# Mutating a nanobody against agmatinase

The target was agmatinase, the enzyme that hydrolyses agmatine to putrescine and urea.

Target sequence: MRKISLLGIPHDDNSSYMRGPAEAPAHIRRELHCDAYSMWSETGSDLGAEGRLIDHGDIQFASETDPWDLIEQRVASALASGDPLICLGGDHAITHPIMRAVRSRHPRLTILHIDAHPDIYHSYQDNMRSHTSSFARIMEERLTDRLIQVGLRTINDHHREQFKRFGVEVIEADRFEENLQLDITTPIYLSMDIDGLDPAYAPGVSHREPGGLSTRQVINLLHNIKQPIVAADIVEYNPRCDVSNLTALVAAKLLKEIGGMMLKTAGE

The site was a largely helical, highly charged surface, and the binder a 116-residue nanobody.

Starting nanobody: QVQLQESGGGLVQAGGSLRLSCAASGNISDDFTFGWYRQAPGKEREFVAGIYQDSKTYADSVKGRFTISRDNAKNTVYLQMNSLKPEDTAVYYCAAWDYGEREDYWGQGTQVTVSS

This is the structural model for those sequences.
């Protein structure tokens, strides 16, 4: 039986506006394991099967160790089994050290990034580790061969310069089609920023940007993936901004759909 | 095609300095990014420094001690390594890539050994 590793990364020190995403892993796990909800993906996989989901717990950051080194080490450890990995953030800055670990195992790789924001500023307020700059660091270090960003609706001129520099492939929110087919020929890292969804579906985020994707649109995009998803993150859920745990529930649903696609694209 | 050849590695005592060179030949354009990576025994290859036109990026572990530079007339990229530590011991690789061309080029590597 193929397994899926789960790792919580409760780190939000590089958020530019509002802290809170560090609390997300606990809230997502609560909704994931709630008896009211199915553990089955829409693609027919039981994420609740005994031994299927291997939860590595949360990283503990109360030490002298650089958080980036600790994230990289724990992600590398979780990947050692060869099982696909879902990381629960945290703000989006965590994707950078995650990719250092993932890239070392995958010399051919495409990042599929779903977000309202490009997160590709060179720096923000002189912070090179800002959650708004994670993909700039990733591309500067060649941690992926391709970067495809879907759902963007906050693009400015600096972003367009960065897109040209890094060859970023962009599908803006106003050009998103539900039958979108991505011509990807490598393994995939999926970075799921929950604020890529419209605030009507996912209000529990620090940076609400109306005009976004529905939960159904995101799930349908995931279901069109043909290549193996070797790792993923779910980031930027902020429980402090949530309404009746609706966004926690959306994140837990996306976790199950991502896991289902990890099992399906691995080829059983 | 691009070919890369590293030189300048060797044995040095802690606190010392070395300068690595990466000579590039072939079809080089302004769109190429050059990088230095290193791999210590039993560890994964890691990013050290990168240069794209005038933009420079450094790994946190080397920031302030290492300097990357480029001589376009010689098609050569340099890594000046100061205040070397035993932890800097590794094989250092030069790499080049152009996201528009989606090709990566790697050198053969040069050994750097820092004794305590």
């Amino acid at each position: 039986m193929r397994k899926i590793s789960l790792l919580g990364i409760p780190h939000d020190d590089n958020s530019s506006y509002m802290r809170g995403p560090a609390e997300a892993p606990a809230h997502i796990r609560r909704e994931l394991h709630c008896d009211a909800y199915s553990m089955w993906s829409e693609t027919g996989s039981d994420l609740g099967a005994e031994g299927r989901l291997i939860d590595h717990g949360d990283i503990q950051f109360a030490s002298e160790t650089d958080p980036w080194d600790l994230i990289e080490q724990r992600v590398a450890s979780a990947l050692a089994s060869g099982d696909p990995l879902i990381c629960l953030g945290g703000d989006h800055a965590i994707t950078h050290p995650i990719m250092r670990a993932v890239r070392s195992r995958h010399p051919r790789l495409t990042i599929l990034h779903i977000d309202a924001h490009p997160d590709i500023y060179h720096s923000y307020q002189d912070n090179m580790r800002s959650h708004t700059s994670s993909f700039a660091r990733i591309m500067e270090e060649r941690l992926t061969d391709r970067l495809i960003q879907v759902g963007l609706r906050t693009i400015n001129d600096h972003h367009r310069e960065q897109f040209k520099r890094f060859g970023v492939e962009v599908i803006e929110a106003d050009r998103f089609e539900e039958n979108l087919q991505l011509d990807i020929t490598t393994p995939i890292y999926l970075s799921m920023d929950i604020d890529g969804l419209d605030p009507a579906y996912a209000p529990g985020v620090s940076h609400r940007e109306p005009g976004g994707l529905s939960t159904r649109q995101v799930i349908n995009l995931l279901h069109n993936i043909k290549q193996p998803i070797v790792a993923a993150d779910i980031v930027e859920y902020n429980p402090r901004c949530d309404v009746s745990n609706l966004t926690a529930l959306v994140a837990a649903k996306l976790l199950k759909e991502i896991g289902g696609m990890m099992l399906k694209t691995a080829g059983e | 095609q691009v070919q890369l050849q590293e030189s300048g590695g060797g044995l040095v005592q802690a606190g010392g300095s070395l300068r690595l060179s990466c000579a590039a030949s072939g079809n080089i354009s302004d769109d190429f990014t050059f990088g230095w990576y290193r791999q210590a025994p039993g560890k994964e290859r890691e990013f050290v420094a990168g240069i794209y036109q005038d933009s420079k990026t450094y790994a946190d572990s080397v920031k302030g001690r290492f300097t990357i530079s480029r001589d376009n007339a010689k098609n050569t990229v340099y890594l000046q390594m100061n205040s070397l530590k035993p932890e800097d011991t590794a094989v250092y690789y030069c790499a080049a890539w152009d996201y528009g061309e989606r090709e990566d080029y790697w050198g053969q590597g040069t050994q750097v050994t820092v004794s305590s």

Numbering runs sequentially along each chain, rather than following an antibody scheme. The target's helices presented R137, M139, E140, E141 and R142 at or beside one stretch, and E161, K164, R165 and F166 along another, with H122, M128 and R129 on a neighbouring loop.

All structures and binding effects here were predicted, not measured, and could be mistaken. Each mutant was built on and compared with the reference, meaning the best design up to that point.

## 1. Y52→L, T57→V, Y99→F

In the nanobody's CDR2, Y52 lay against target R165 and T57 hydrogen-bonded to target E140. In CDR3, Y99 bonded to the target's M139 backbone and rested on M139, R142 and F166. After Y52→L, T57→V and Y99→F, the binder showed a large loss in predicted affinity.

No reliable pose emerged. Each mutation removed a hydroxyl, which plausibly suited this polar surface poorly, though their effects could not be separated.

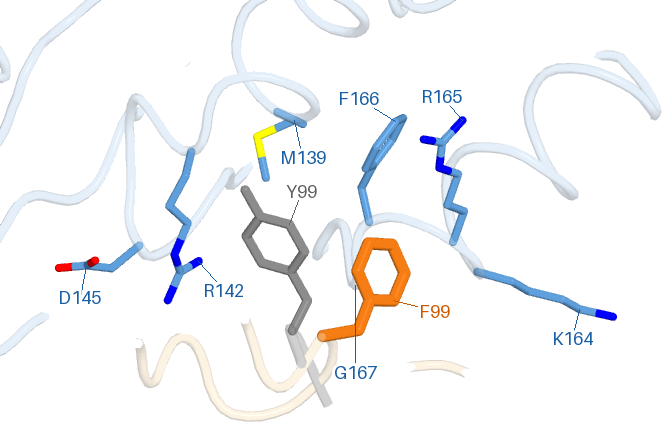
Y99→F, laid onto the starting pose near target M139, R142 and F166, with the old side chain gray, the new one orange and target residues blue. Dashes in these pictures mark polar contacts in a single prediction; some don't hold up in repeat predictions, and the text doesn't count them.

## 2. S29→D, D30→S, Q53→E, R102→K

S29 and D30 in CDR1 and Q53 in CDR2 made no steady contact, whereas R102 in CDR3 formed a salt bridge to target E169 and lay against target R146. Modelled together, the four mutations hurt binding.

None of the new residues held the target. Binder D60 gained a salt bridge to target R100, but binder Y37, E44 and Y99 lost contacts with target E141, S104 and R142, respectively. Lysine kept the charge without the salt bridge, which may have loosened this pose.

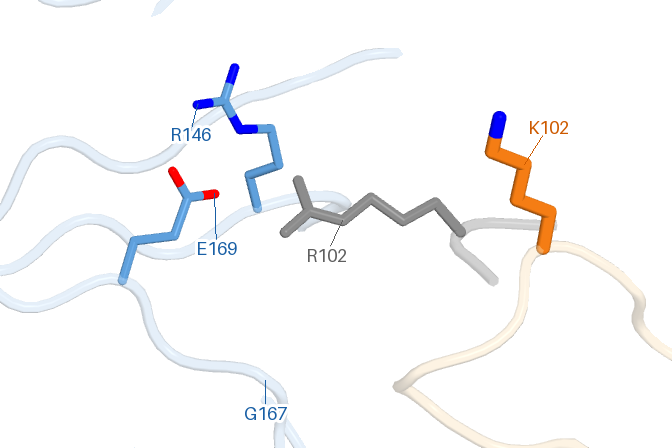
R102→K beside target R146, G167 and E169.

## 3. S55→D, Y99→S, R102→K

S55 in CDR2 only grazed target H122 and R165, while Y99 and R102 held their original contacts around target M139 and E169. Changing them to aspartate, serine and lysine was likely a setback, and the starting design remained the reference.

D55 formed a salt bridge to target R165, but S99 merely brushed the surface and K102 made no steady contact. The new ion pair apparently could not repay what CDR3 had given up.

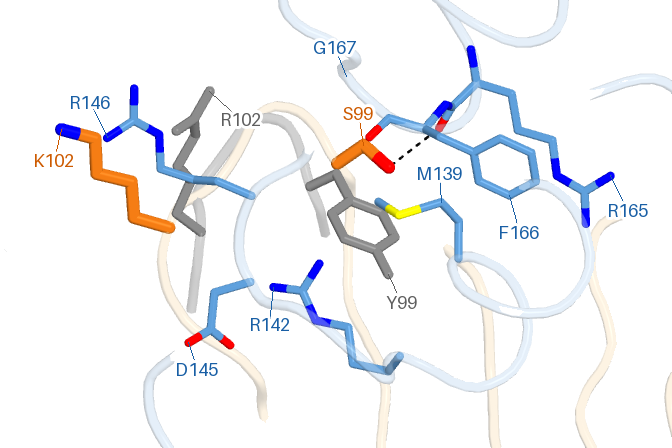
Y99→S and R102→K near target M139, R142, R146 and F166.

## 4. T33→N, S55→L, Y99→A

T33 in CDR1 had no steady partner, S55 was barely engaged, and Y99 lay across target M139, R142 and F166. With T33→N, S55→L and Y99→A, predicted binding came out stronger, and this mutant became the reference.

The pose shifted. N33 hydrogen-bonded to both the backbone and side chain of target R165, L55 settled on target H122, and A99 made only glancing contact. The binder's K56 backbone now bonded to target H122, its T57 reached target M128, and its framework Y37 moved from the backbone of target E141 to that of E140. Binder E44 left target S104, and binder R102 lost its salt bridge.

Removing the large ring may have let the nanobody reseat. Serine at 99 had accompanied a loss, however, so a small residue alone was evidently not enough; N33 and L55 may have supplied the compensating grip.

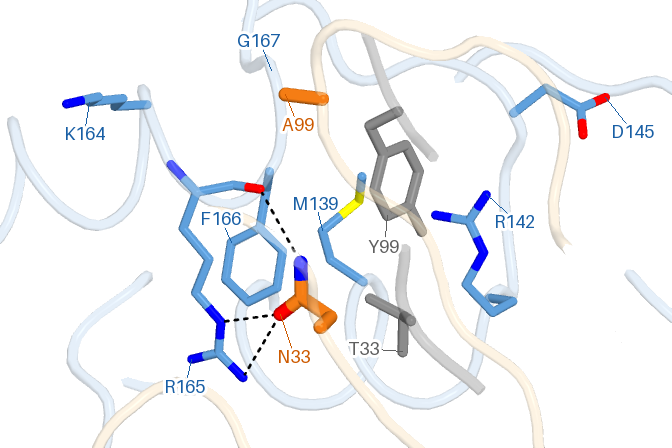
Y99→A and T33→N with target M139, R142, R165 and F166.

## 5. G100→P, E101→K

Neither of these CDR3 residues had steady contact with the target. After G100→P and E101→K, the computed affinity was higher, and both were carried forward.

P100 brushed target K164, R165 and G167, while K101 stayed free. Binder A99 now rested on target F166, and binder Y37 gained packing and a hydrogen bond with target R142. Proline may have stiffened the loop in a useful shape, although the charge reversal could also have contributed.

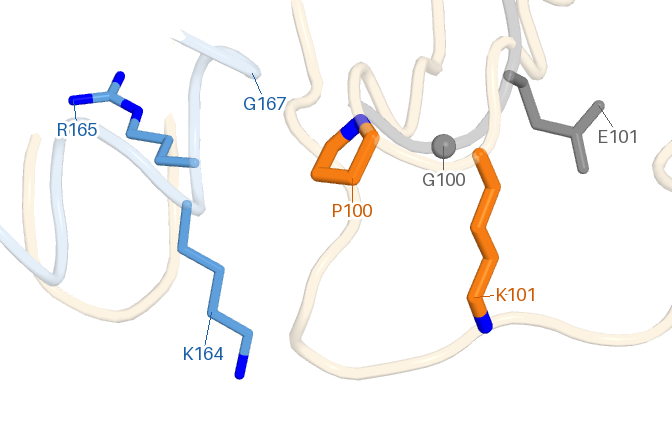
G100→P and E101→K near target K164, R165 and G167.

## 6. N33→Q, L55→I, A95→M, D104→G

N33 held target R165 and L55 lay on target H122. At the base of CDR3, A95 skimmed target R142 and D104 formed a salt bridge to it. After N33→Q, L55→I, A95→M and D104→G, the model showed a steep fall in affinity.

The complex could not be placed with confidence. Glycine necessarily removed the ion pair, and the other mutations altered reach or shape, so there were several plausible causes.

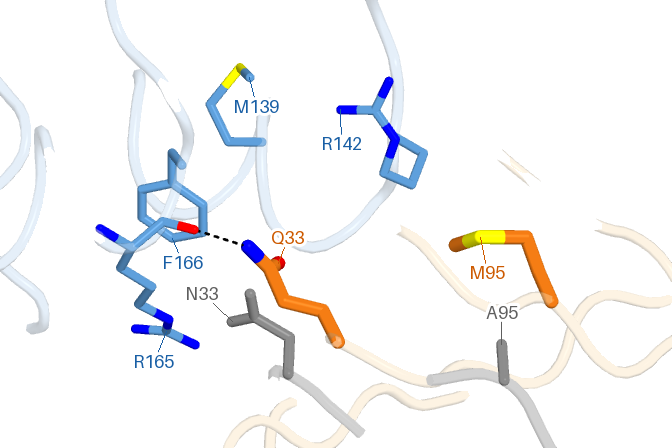
N33→Q and A95→M with target M139, R142, R165 and F166.

## 7. D31→E, Y52→D, K56→I, P100→F

D31 in CDR1 and P100 lightly touched the region around target K164. Y52 lay on target R165 and by now hydrogen-bonded to target E161, while the K56 backbone bonded to target H122. Evaluated together, the four mutations badly hurt predicted binding.

No trustworthy pose was found. Aspartate at 52 was one suspect, since it removed the ring and put a negative charge where the partner had been a glutamate.

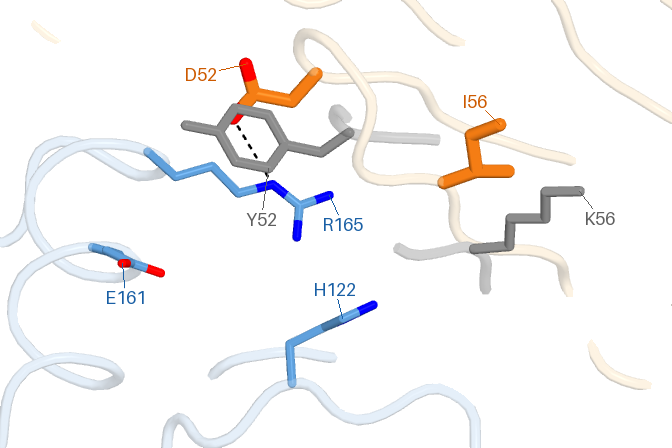
Y52→D and K56→I near target H122, E161 and R165.

## 8. N33→T, A99→F, P100→G

N33 bonded to target R165, A99 sat on target F166, and P100 grazed the surface alongside. Restoring threonine at 33 and glycine at 100, with phenylalanine at 99, was likely a major setback.

F99 packed broadly against target M139, R142, R165 and F166, but T33 scarcely reached R165 and G100 made no steady contact. Binder Y37 lost its hydrogen bonds to target E140 and R142, and binder Y52 its bond to target E161. The ring may have bought local packing at the expense of the surrounding polar network.

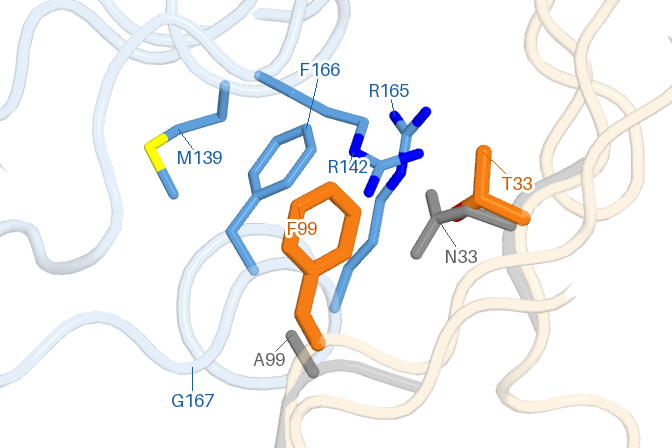
A99→F and N33→T with target M139, R142, R165 and F166.

## 9. T57→R, A95→G, P100→T

T57 nestled against target M128, R137 and E140, hydrogen-bonding to the last, while A95 and P100 made only light contact. With T57→R, A95→G and P100→T, binding came out weaker in the prediction.

R57 formed salt bridges to target E140 and E141, but also approached the like charges of target R100 and R137. G95 and T100 had no steady partners. Binder R102 recovered target E169, while binder Y37 lost target R142 and binder Y52 lost its bond to target E161. Repulsion in this mixed-charge patch, or a looser CDR3, may have outweighed the new ion pairs.

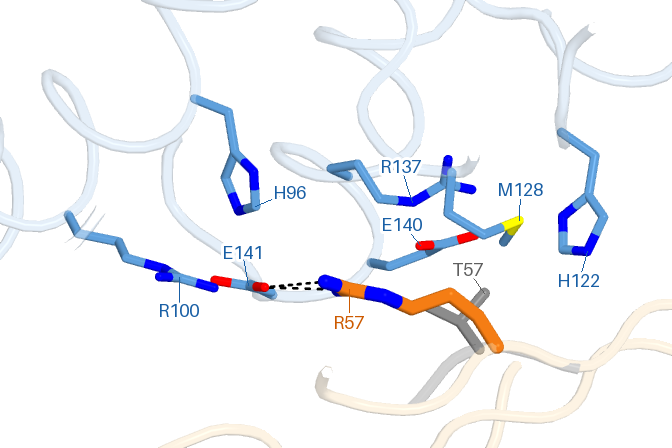
T57→R among target R100, M128, R137, E140 and E141.

## 10. S29→D, F34→M, K56→T, R102→K

Of these residues only K56 engaged the target steadily, through its backbone bond to H122; S29 and F34 in CDR1, and R102 in CDR3, did not. After S29→D, F34→M, K56→T and R102→K, the predicted affinity was higher, making this the new reference.

T56 kept the backbone bond and the others remained out of contact, so the contacts did not explain the gain. R102→K had appeared in two weaker mutants, but here the arginine had no salt bridge left to lose.

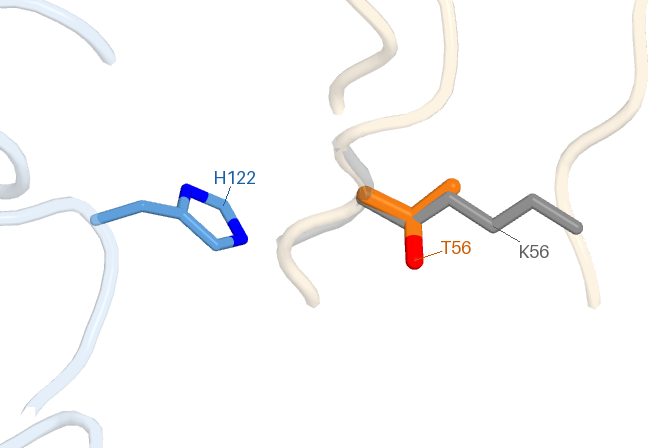
K56→T beside target H122.

## 11. Y52→D, T56→F

Y52 lay against target E161 and R165, bonding to the former, and the T56 backbone held target H122. After Y52→D and T56→F, the binder showed a large computed loss in affinity.

Its pose was too uncertain to interpret. This second loss with D52 strengthened the case for tyrosine, although position 56 had changed both times too.

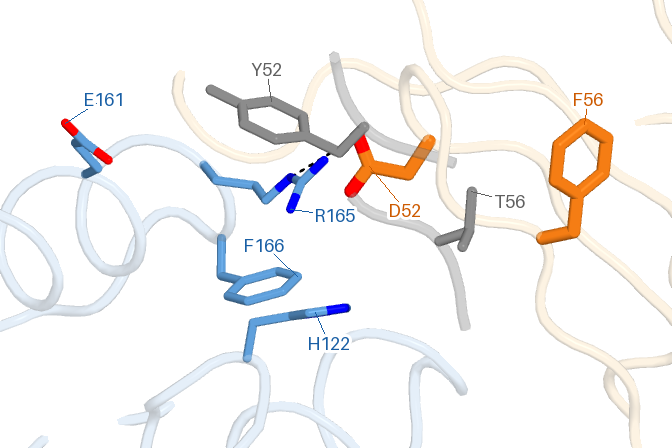
Y52→D and T56→F near target H122, E161, R165 and F166.

## 12. N33→Q, T56→L, T57→F

N33 anchored target R165, T56 bonded to target H122, and T57 fitted among target M128, R137 and E140. In the model, N33→Q, T56→L and T57→F together greatly hurt binding.

Q33 bonded to the backbone of target E140 instead, L56 lost its contact, and F57 kept only packing on E140. Binder W97 and P100 picked up target M139 and R165, but binder F47 left target E140 and binder Y52 lost its bond to target E161. The larger side chains probably disturbed a fit that relied on short polar groups.

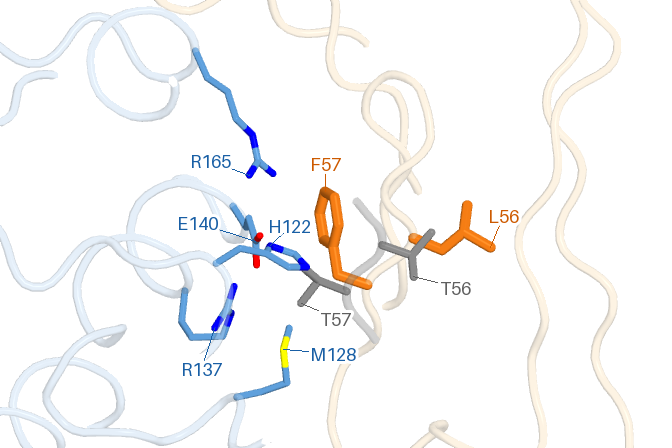
T57→F and T56→L with target H122, M128, R137 and E140.

## 13. Y52→F, L55→T, T57→D

These CDR2 residues had covered target E161 and R165, target H122, and the patch around target E140, respectively. The combination of Y52→F, L55→T and T57→D was likely a severe setback.

F52 still lay on target R165 but had no hydroxyl for E161, and T55 still touched target H122. D57 formed a salt bridge to target R137 while sitting close to the negative E140. As with arginine here, attracting one neighbour seemed to mean repelling another.

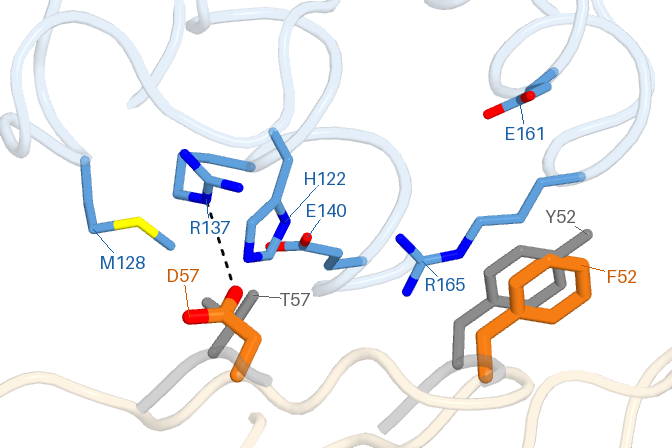
T57→D and Y52→F with target R137, E140, E161 and R165.

## 14. L55→T, T57→L, A99→Y

L55 rested on target H122, T57 bonded to target E140, and A99 touched target F166. With L55→T, T57→L and A99→Y, modelled binding came out far weaker.

No convincing pose was obtained. Leucine could not replace the hydroxyl at 57, and the original tyrosine at 99 may no longer have fitted the shifted interface.

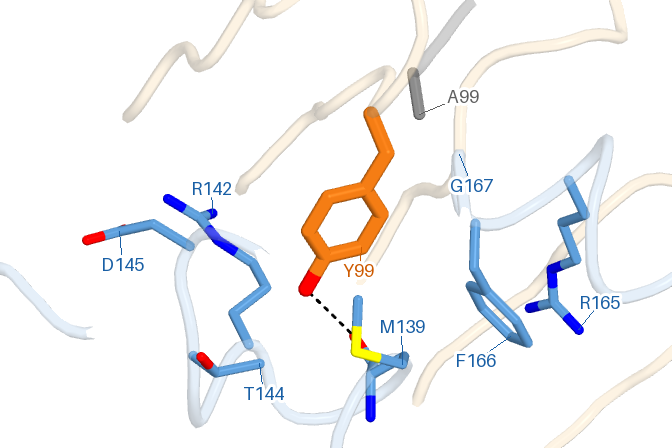
A99→Y near target M139, R142, R165 and F166.

## 15. N33→H, Y52→F, L55→N, W97→H

N33 and Y52 gripped target R165, with Y52 also reaching E161. L55 covered target H122, and W97 in CDR3 lay against target R142. After N33→H, Y52→F, L55→N and W97→H, the expected affinity was much lower.

Again the binder had no well-defined placement. Altering hydrogen bonding and packing in all three loops at once left no single cause identifiable.

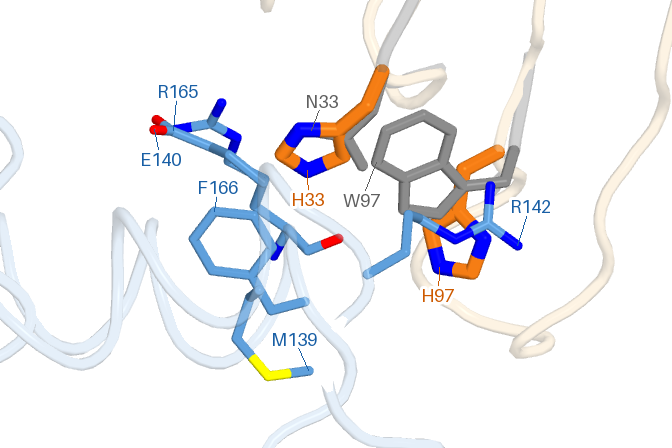
N33→H and W97→H, laid onto the reference pose near target M139, E140, R142 and R165.

## The best design and what the target favored

The best design was mutant 10, which combined its own mutations with those of mutants 4 and 5. It had a confidently modelled interface and was predicted to bind far better than the starting nanobody.

Final nanobody: QVQLQESGGGLVQAGGSLRLSCAASGNIDDDFNMGWYRQAPGKEREFVAGIYQDLTTYADSVKGRFTISRDNAKNTVYLQMNSLKPEDTAVYYCAAWDAPKKEDYWGQGTQVTVSS

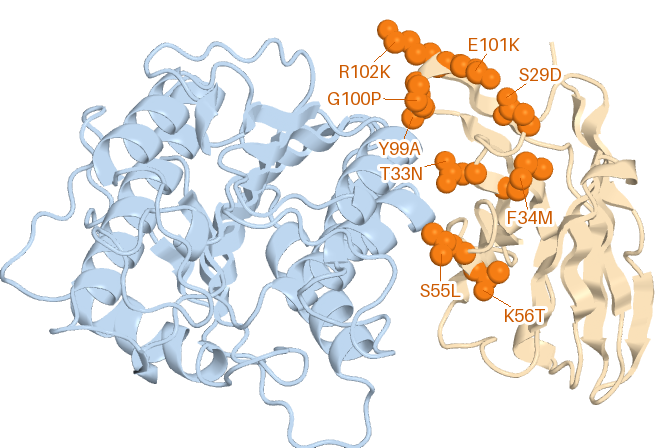
The final complex, with the target pale blue, the binder pale orange and side chains that differ from the start as orange spheres.

The predictions favored well-placed neutral hydrogen-bonding groups on this charged surface, although mutations always came in groups and each preference remains an inference. The binder did best with asparagine at 33 for target R165, tyrosine at 52 spanning target E161 and R165, and threonine at 57 between target R137 and E140. Leucine at 55 and the backbone of threonine 56 held target H122, while a compact alanine and proline at 99 and 100 met target F166 and K164.

Around them, binder Y37, W97 and D104 converged on target R142, the aspartate through a salt bridge. In the framework, F47 covered target E140 and E141, E44 had regained target S104, and D60 paired with target R129 despite the nearby D66.

The predictions argued against replacing Y52 or N33, putting charge or bulk at 57, placing a large hydrophobic residue at 56, or returning an aromatic ring to 99 once the pose had shifted. They did not favor an added salt bridge or broader packing when it came at the cost of the existing hydrogen bonds.